Interviewer: The target is a carboxypeptidase-like regulatory domain-containing protein from a Gemmatimonadota bacterium: MIRDWLRGAFRASLTTAGLTLLAVGPLFGQASTGKIQGRVTDAGTGAPVSGAQVLVDGSTLGNLTNDQGFYFINEVPAGLQNVRAQFIGYRPFVIEGQRILAGQTTTLNFELEQTAV

The starting binder is this nanobody: QVKLQESGGGLVQPGESLTLSCAVSVRSLSLYSLGWYRQAPGKQREMVASISSGGSTEYLDSVKGRFTVSRDNTKNTVKLQMNSLKPEDTAIYYCNAIFKSGGNLLFYWGQGTQVTVSS

Backbone model:
């Protein structure tokens, strides 16, 4: 008896709350990108790798590391991204399935292994 | 839209030479850094050679002295001269162009051309 009455009222409230949740969905369109930053280092020595390329795979976005091995990439689409670090003489490395949050900065660090000559 | 098209790949014998060419569909190639990458079967793509917008070059150690990258900004082309080819040079070769925009770099890739050096 109480269960049936509460089910009716809660279902109406749940539909209103559910509609509210659905209405919040369109508001996500305001901020659809985040930022990536981090450092690229030599895996053997720990030294910074200057001029390394860091790329968001499946896009054109990327940047280079500075003299201290730091980089940043702006305006990265939110969601799951594959992020690649590469440099001449090093084995490329990919961080797969990295979640990028809109309006936030994600830190990704890379330790690259030199290729055998 | 920036498009890159490689040509000049093929099957050659050890010690022979090939010239790869890449046509880059842009208004001003002088604004781009350019490069060549390769991917052998079962391996990740590796940088082989690069040439900056100012003409500075860099090479993978294993190809240094054998390969030469060049650019022609009037013909919108980048070339890779490959001399003294070895079986370990067998790969798909990709042309790459890099443009600076709004604090980011934009990376553009070709479809690749196969180079096979028989053993």
């Amino acid at each position: 008896m109480i269960r049936d009455w509460l089910r009716g009222a809660f279902r109406a409230s749940l539909t209103t709350a559910g509609l509210t949740l659905l209405a919040v969905g369109p508001l996500f369109g305001q901020a659809s990108t985040g930022k990536i930053q981090g450092r690229v280092t030599d895996a053997g020595t720990g030294a910074p790798v200057s001029g390394a390329q860091v790329l968001v795979d499946g896009s054109t976005l990327g940047n280079l590391t500075n003299d201290q091995g730091f980089y940043f990439i702006n305006e990265v689409p939110a969601g799951l991204q594959n992020v690649r670090a590469q440099f001449i003489g090093y084995r490329p490395f990919v961080i797969e399935g990295q979640r990028i949050l809109a309006g936030q900065t994600t830190t990704l660090n890379f330790e690259l292994e030199q290729t055998a000559v | 839209q920036v498009k890159l098209q490689e040509s000049g790949g093929g099957l050659v014998q050890p010690g022979e030479s090939l010239t790869l060419s890449c046509a880059v569909s842009v208004r001003s190639l002088s604004l781009y850094s350019l490069g060549w990458y390769r991917q052998a079967p079962g391996k990740q793509r590796e940088m082989v050679a690069s040439i900056s917008s100012g003409g500075s070059t860099e090479y993978l150690d294993s190809v240094k002295g054998r390969f030469t990258v060049s650019r022609d900004n009037t013909k919108n082309t980048v070339k890779l001269q490959m001399n003294s080819l070895k079986p370990e040079d067998t790969a798909i070769y990709y042309c790459n162009a890099i443009f600076k925009s709004g604090g980011n770099l934009l990376f553009y890739w070709g479809q690749g051309t196969q180079v096979t050096v028989s053993s």

Designer: All structures and binding outcomes here are computer predictions, not measurements.

Interviewer: Numbering each chain sequentially, we begin with Leu105Ala in the binder's CDR3. The leucine rests against target Asn63 and Leu64 and shares a backbone hydrogen bond with Gly62. How does affinity respond?

Designer: Predicted affinity increases, making this the baseline. Alanine keeps the backbone bond and the Asn63 contact but loses Leu64, while binder Lys100 gains a hydrogen bond to Asn63. A smaller side chain may let the loop settle against this target strand.

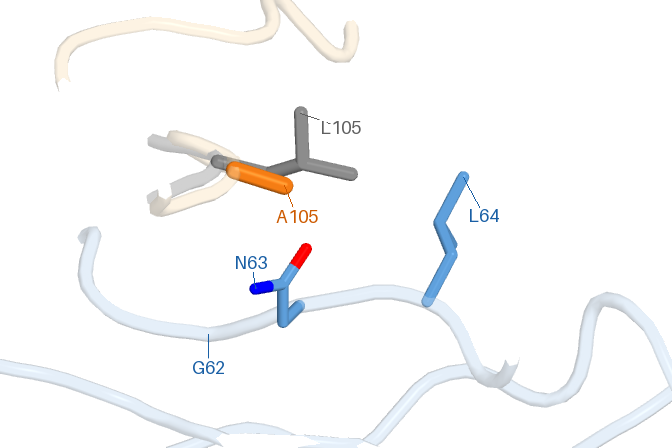
Leu105Ala beside target Gly62, Asn63 and Leu64, with the old side chain gray, the new one orange and target residues blue. Throughout, dashed lines are the polar contacts of just the one model drawn; only those that persist from model to model count as bonds in the text.

Interviewer: Phe107, also in CDR3, lies against target Gln53, Leu55, Gly62 and Asn63, its backbone bonded to that of Thr60. Is Phe107Trp a downgrade?

Designer: Yes, a large predicted downgrade, with no reliable bound arrangement. Tryptophan's double ring may be too big for the site.

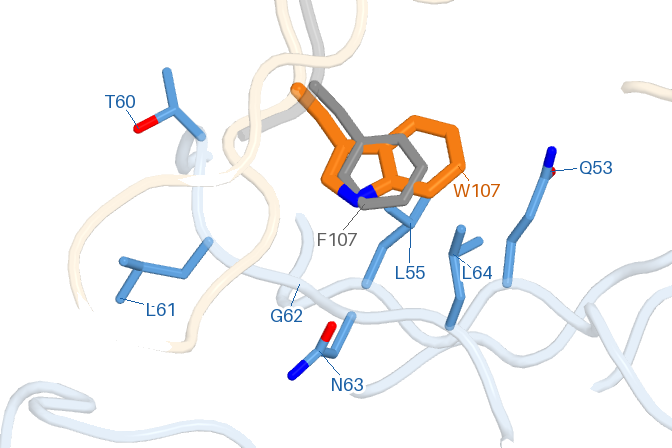
Phe107Trp near target Gln53, Leu55, Thr60 and Gly62.

Interviewer: In the same loop, Gly103's backbone hydrogen-bonds to target Asn63, while Asn104 contacts target Ile73 and Asn74 and bonds to the latter's backbone. Would Gly103Phe/Asn104Gly bind better or worse?

Designer: Far worse than the baseline, as modelled. Phe103 only grazes target Phe72 and Asn74, and Gly104 only brushes Gly62, Asn63 and Phe72. The lost hydrogen bonds probably matter, though the replacements' effects can't be separated.

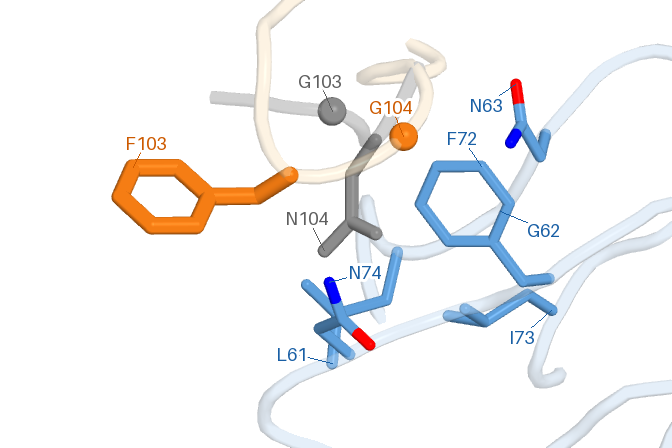
Gly103Phe/Asn104Gly near target Asn63, Phe72, Ile73 and Asn74.

Interviewer: Binder Ser53 in CDR2 and Ser101 in CDR3 make no lasting target contact, and Tyr59 in CDR2 grazes target Ile88. What does Ser53Lys/Tyr59Thr/Ser101Tyr do to affinity?

Designer: Computed affinity rises, and all three join the baseline. Thr59 still only grazes Ile88 and the others remain unengaged, so the contacts don't explain the gain.

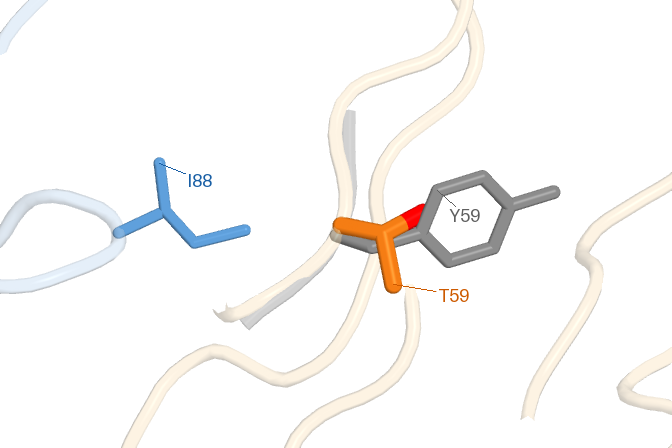
Tyr59Thr beside target Ile88.

Interviewer: Ile98Ser/Phe107Asn changes a CDR3 isoleucine that brushes target Gln53, plus the ring lying on Gln53 and Leu55. Is that a step down?

Designer: Yes, a steep one in the prediction, with no dependable pose. Small polar side chains probably can't supply the lost hydrophobic packing.

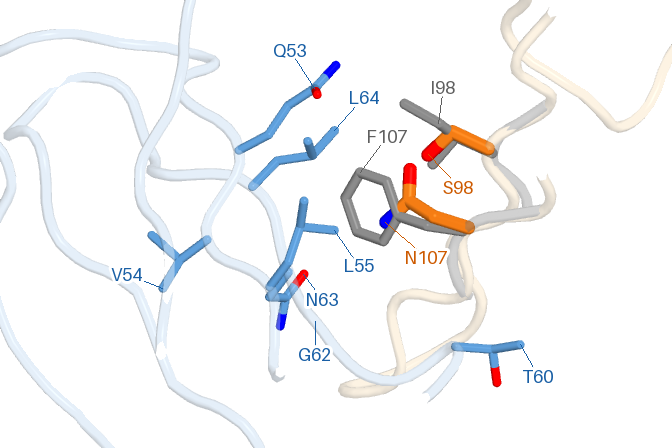
Ile98Ser/Phe107Asn overlaid on the earlier pose, near target Gln53 and Leu55.

Interviewer: Thr59Ile/Ile98His/Phe107His alters those same positions and the threonine beside target Ile88. Better or worse?

Designer: Predicted binding is much worse, and the binder has no convincing placement. Histidine may be too polar at 98 or 107, but this round isolates neither.

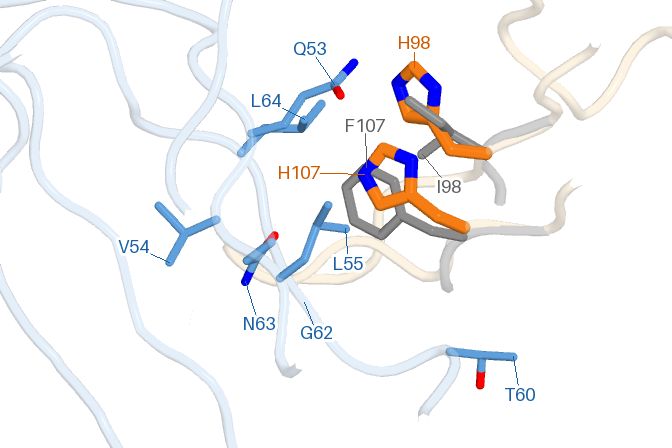
Ile98His/Phe107His on the earlier pose, with target Gln53, Leu55 and Thr60.

Interviewer: Binder Ala105 touches target Asn63 and bonds to Gly62's backbone, and Phe107 contacts both. What is the effect of Ala105Asn/Phe107Tyr?

Designer: Expected affinity falls sharply, leaving no trustworthy pose. Tyrosine's hydroxyl may be hard to accommodate, or asparagine may crowd the strand.

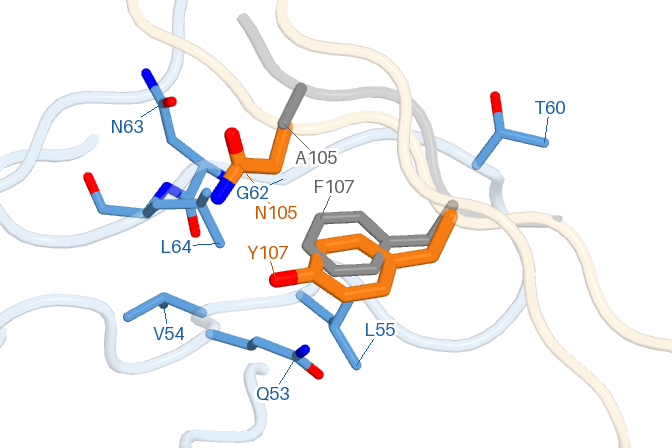
Ala105Asn/Phe107Tyr on the earlier pose, near target Leu55, Gly62 and Asn63.

Interviewer: Thr59Ile/Gly103Ala/Phe107Tyr changes the threonine near target Ile88, the glycine bonded to Asn63 and the ring on Leu55. Should it count as a downgrade?

Designer: Yes, a major one by prediction, with no settled complex. Tyrosine is shared with the previous round, which casts suspicion on it without proving it responsible.

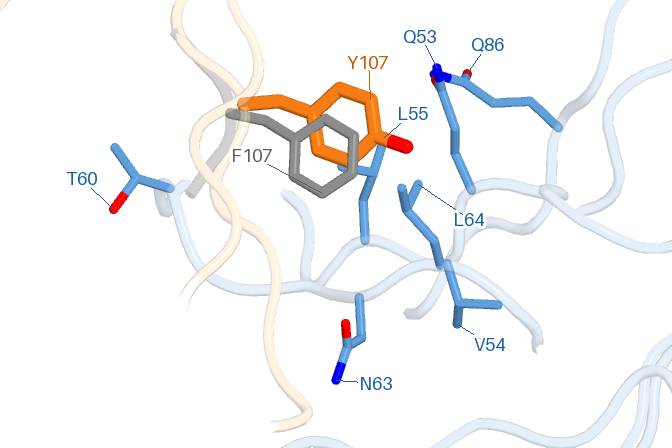
Phe107Tyr on the earlier pose, beside target Gln53, Leu55 and Gln86.

Interviewer: Would Phe107Gln alone, replacing the ring against target Gln53 and Leu55, bind better or worse?

Designer: Far worse, the prediction says, and no clear binding geometry emerges. A flexible amide seems a poor substitute for a flat, nonpolar face.

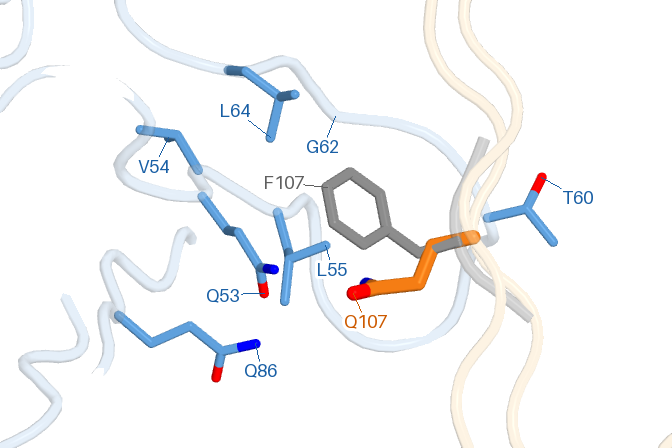
Phe107Gln on the earlier pose, near target Gln53, Leu55 and Gly62.

Interviewer: In CDR3, Gly103 and Asn104 hydrogen-bond to target Asn63 and Asn74, and Tyr108 leans on target Thr60. How does Gly103Leu/Asn104Leu/Tyr108Ile affect affinity?

Designer: Modelled affinity drops greatly, with no reliable pose. Leucine offers neither glycine's backbone freedom nor asparagine's hydrogen-bonding amide, and losing the tyrosine could also contribute.

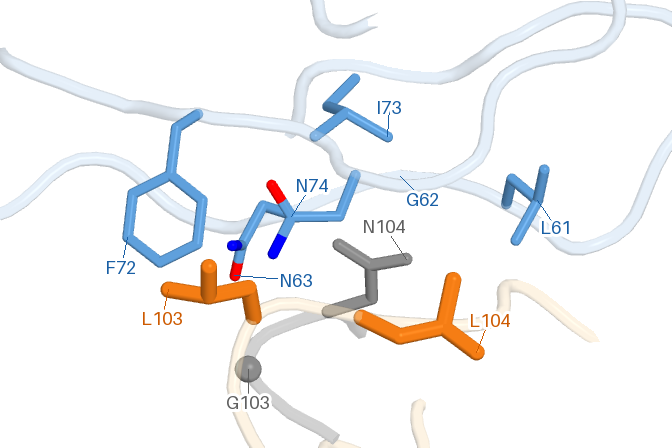
Gly103Leu/Asn104Leu on the earlier pose, near target Asn63, Ile73 and Asn74.

Interviewer: Ala105Leu restores the original residue where alanine meets target Gly62 and Asn63. Is it a downgrade?

Designer: Yes, a predicted downgrade. Leucine keeps those contacts and regains target Leu64, so touching more of the target needn't help. As in the first round, the loop seems to sit better with less bulk here.

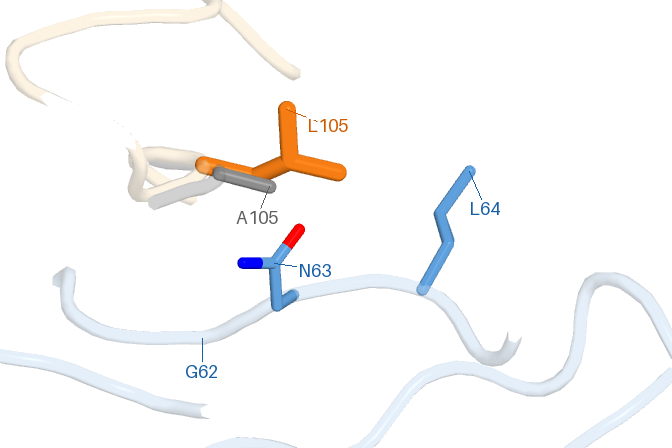
Ala105Leu beside target Gly62, Asn63 and Leu64.

Interviewer: Glu58 in CDR2 skims target Ile88, and Asn96 in CDR3 has no consistent target contact. Would Glu58Leu/Asn96Leu bind better or worse?

Designer: Better in the prediction, and the pair enters the baseline. Leu58 nestles against target Phe87 and Ile88, Leu96 lightly touches target Gln53, and binder Tyr37 gains packing against target Gln86. Trading a charge for leucine beside a hydrophobic patch plausibly helps, though either replacement could be responsible.

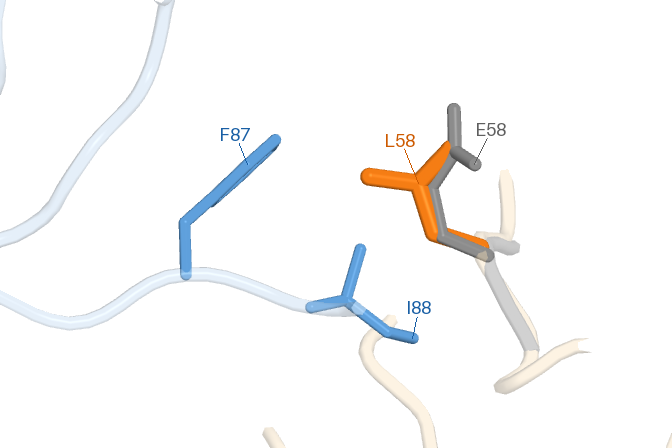
Glu58Leu beside target Phe87 and Ile88.

Interviewer: Binder Phe107 still covers target Gln53, Leu55, Gly62 and Asn63. What does Phe107His do by itself?

Designer: Computed affinity decreases steeply. Histidine keeps the backbone pairing with target Thr60, contacts Leu55, Thr60 and Leu61, and hydrogen-bonds to the backbones of target Ser59 and Thr60. Those bonds apparently don't repay the packing lost on Gln53, Gly62 and Asn63.

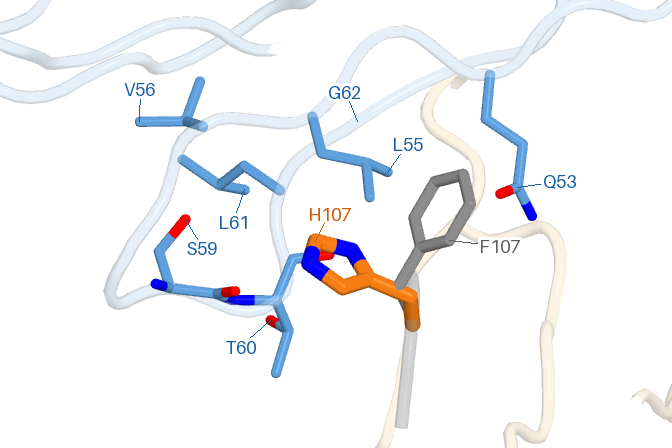
Phe107His near target Leu55, Ser59, Thr60 and Leu61.

Interviewer: Thr59Pro/Gly102Ala/Phe107Arg changes that same ring, the threonine skimming target Ile88 and a CDR3 glycine brushing target Asn74. Is it a step down?

Designer: Yes, a large one as computed, with no credible placement. Arginine's charge probably suits the ring's site poorly, and the other replacements may restrict the backbone.

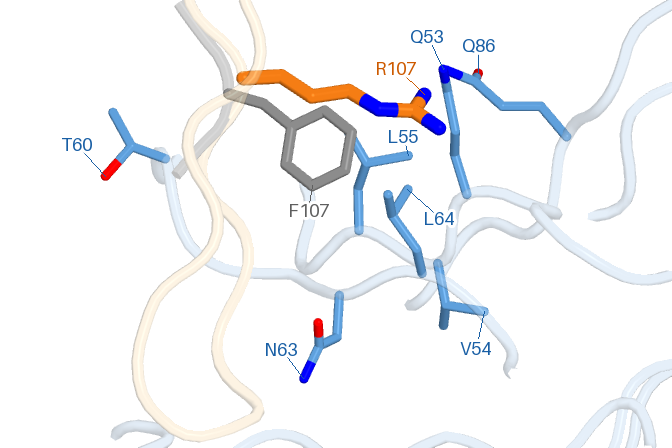
Phe107Arg on the earlier pose, near target Gln53, Leu55 and Thr60.

Interviewer: Binder Thr59 grazes target Ile88, and binder Tyr108 rests on target Thr60. Is Thr59Gly/Tyr108His better or worse?

Designer: It is predicted to bind worse than the baseline. Both contacts persist, so they don't explain the loss. Glycine might loosen CDR2, or histidine might pack less well.

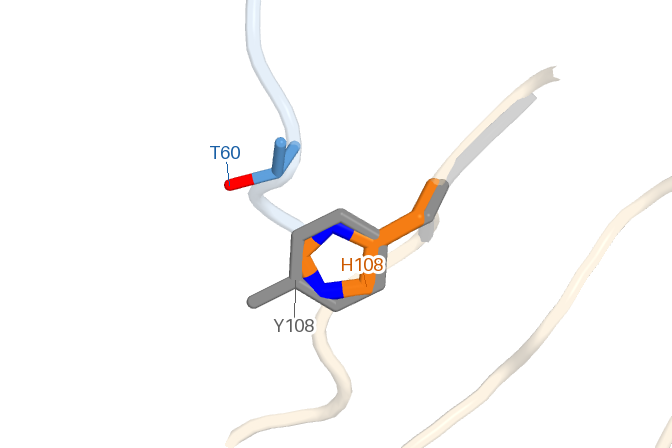
Tyr108His beside target Thr60.

Interviewer: In CDR3, Ile98 brushes target Gln53, Lys100 hydrogen-bonds to target Asn63, and Phe107 contacts both. What is the effect of Ile98Val/Lys100Phe/Phe107Leu?

Designer: Predicted affinity plunges, and the pose is uncertain. Phenylalanine can't make lysine's side-chain hydrogen bond, and leucine lacks a flat ring, so there are several possible causes.

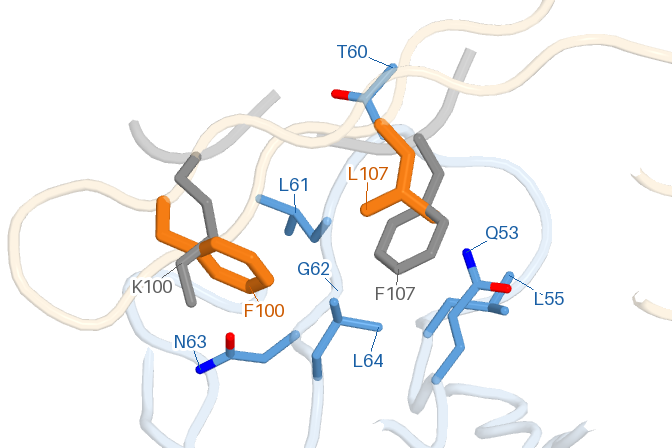
Lys100Phe/Phe107Leu near target Gln53, Leu55 and Asn63.

Interviewer: Is Lys100Arg, changing only the lysine bonded to target Asn63, a downgrade?

Designer: No, essentially a lateral move in predicted binding, and the baseline keeps lysine. Arginine also bonds to Asn63, suggesting either long, positively charged donor serves.

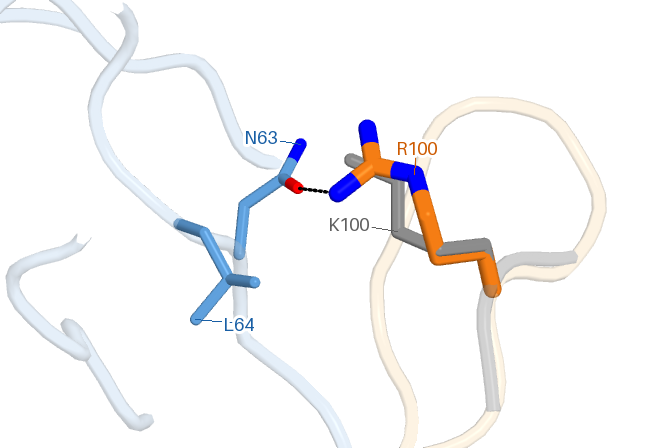
Lys100Arg beside target Asn63 and Leu64.

Interviewer: Would Phe107Glu, replacing the ring over target Gln53 and Leu55, bind better or worse?

Designer: Far worse, as modelled, with no well-defined complex. It probably sacrifices the ring's packing and adds the cost of pulling a charge out of water.

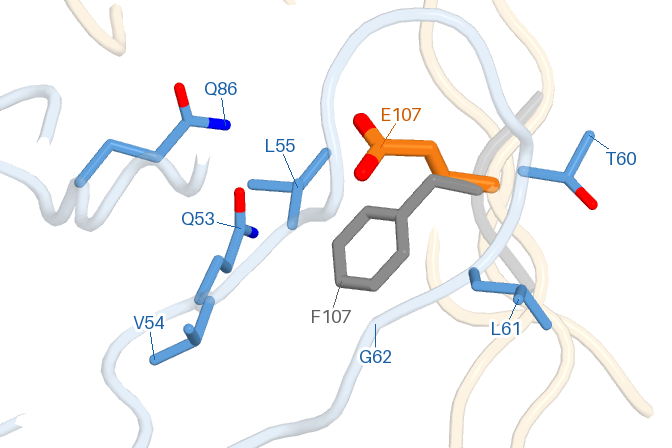
Phe107Glu on the earlier pose, near target Gln53, Leu55 and Thr60.

Interviewer: Which design comes out best overall?

Designer: The one carrying Ser53Lys/Glu58Leu/Tyr59Thr/Asn96Leu/Ser101Tyr/Leu105Ala. It is predicted to bind far better than the start, with a confidently modelled interface.

Its sequence is: QVKLQESGGGLVQPGESLTLSCAVSVRSLSLYSLGWYRQAPGKQREMVASISKGGSTLTLDSVKGRFTVSRDNTKNTVKLQMNSLKPEDTAIYYCLAIFKYGGNALFYWGQGTQVTVSS

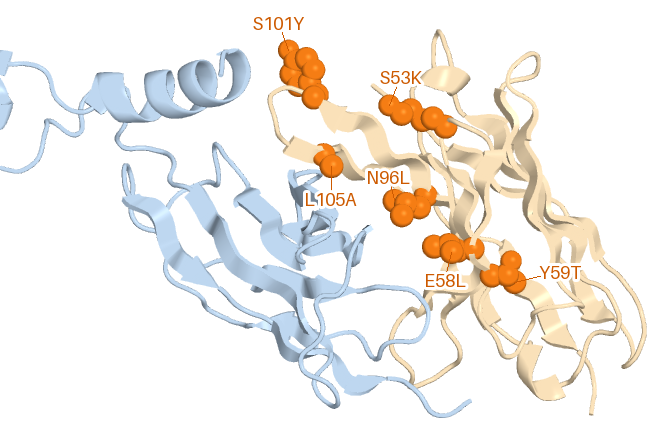
The final complex, with the target pale blue, the binder pale orange and side chains that differ from the start as orange spheres.

Interviewer: What does this target want from a binder?

Designer: The predictions favor a CDR3 running along target residues 60 to 63, held by backbone hydrogen bonds from binder Gly103, Ala105 and Phe107. They prefer alanine to leucine at 105 and accept lysine or arginine at 100. The best design also keeps Asn104 bonded to target Asn74 and Tyr108 against target Thr60.

Over target Phe87 and Ile88, the favored surface is hydrophobic, made of binder Met47, Leu58 and Leu60. In the framework, Tyr37 hydrogen-bonds to target Gln53 and Gln86, and Gln44 rests on target Pro92.

Above all, the predictions favor keeping phenylalanine at 107, apparently for both its size and its nonpolar ring. Tryptophan, histidine, glutamine and glutamate each fare far worse alone, as do combinations containing tyrosine, leucine, asparagine or arginine there. They also argue against replacing Gly103 and Asn104 together with residues that add bulk at 103 and remove the amide at 104.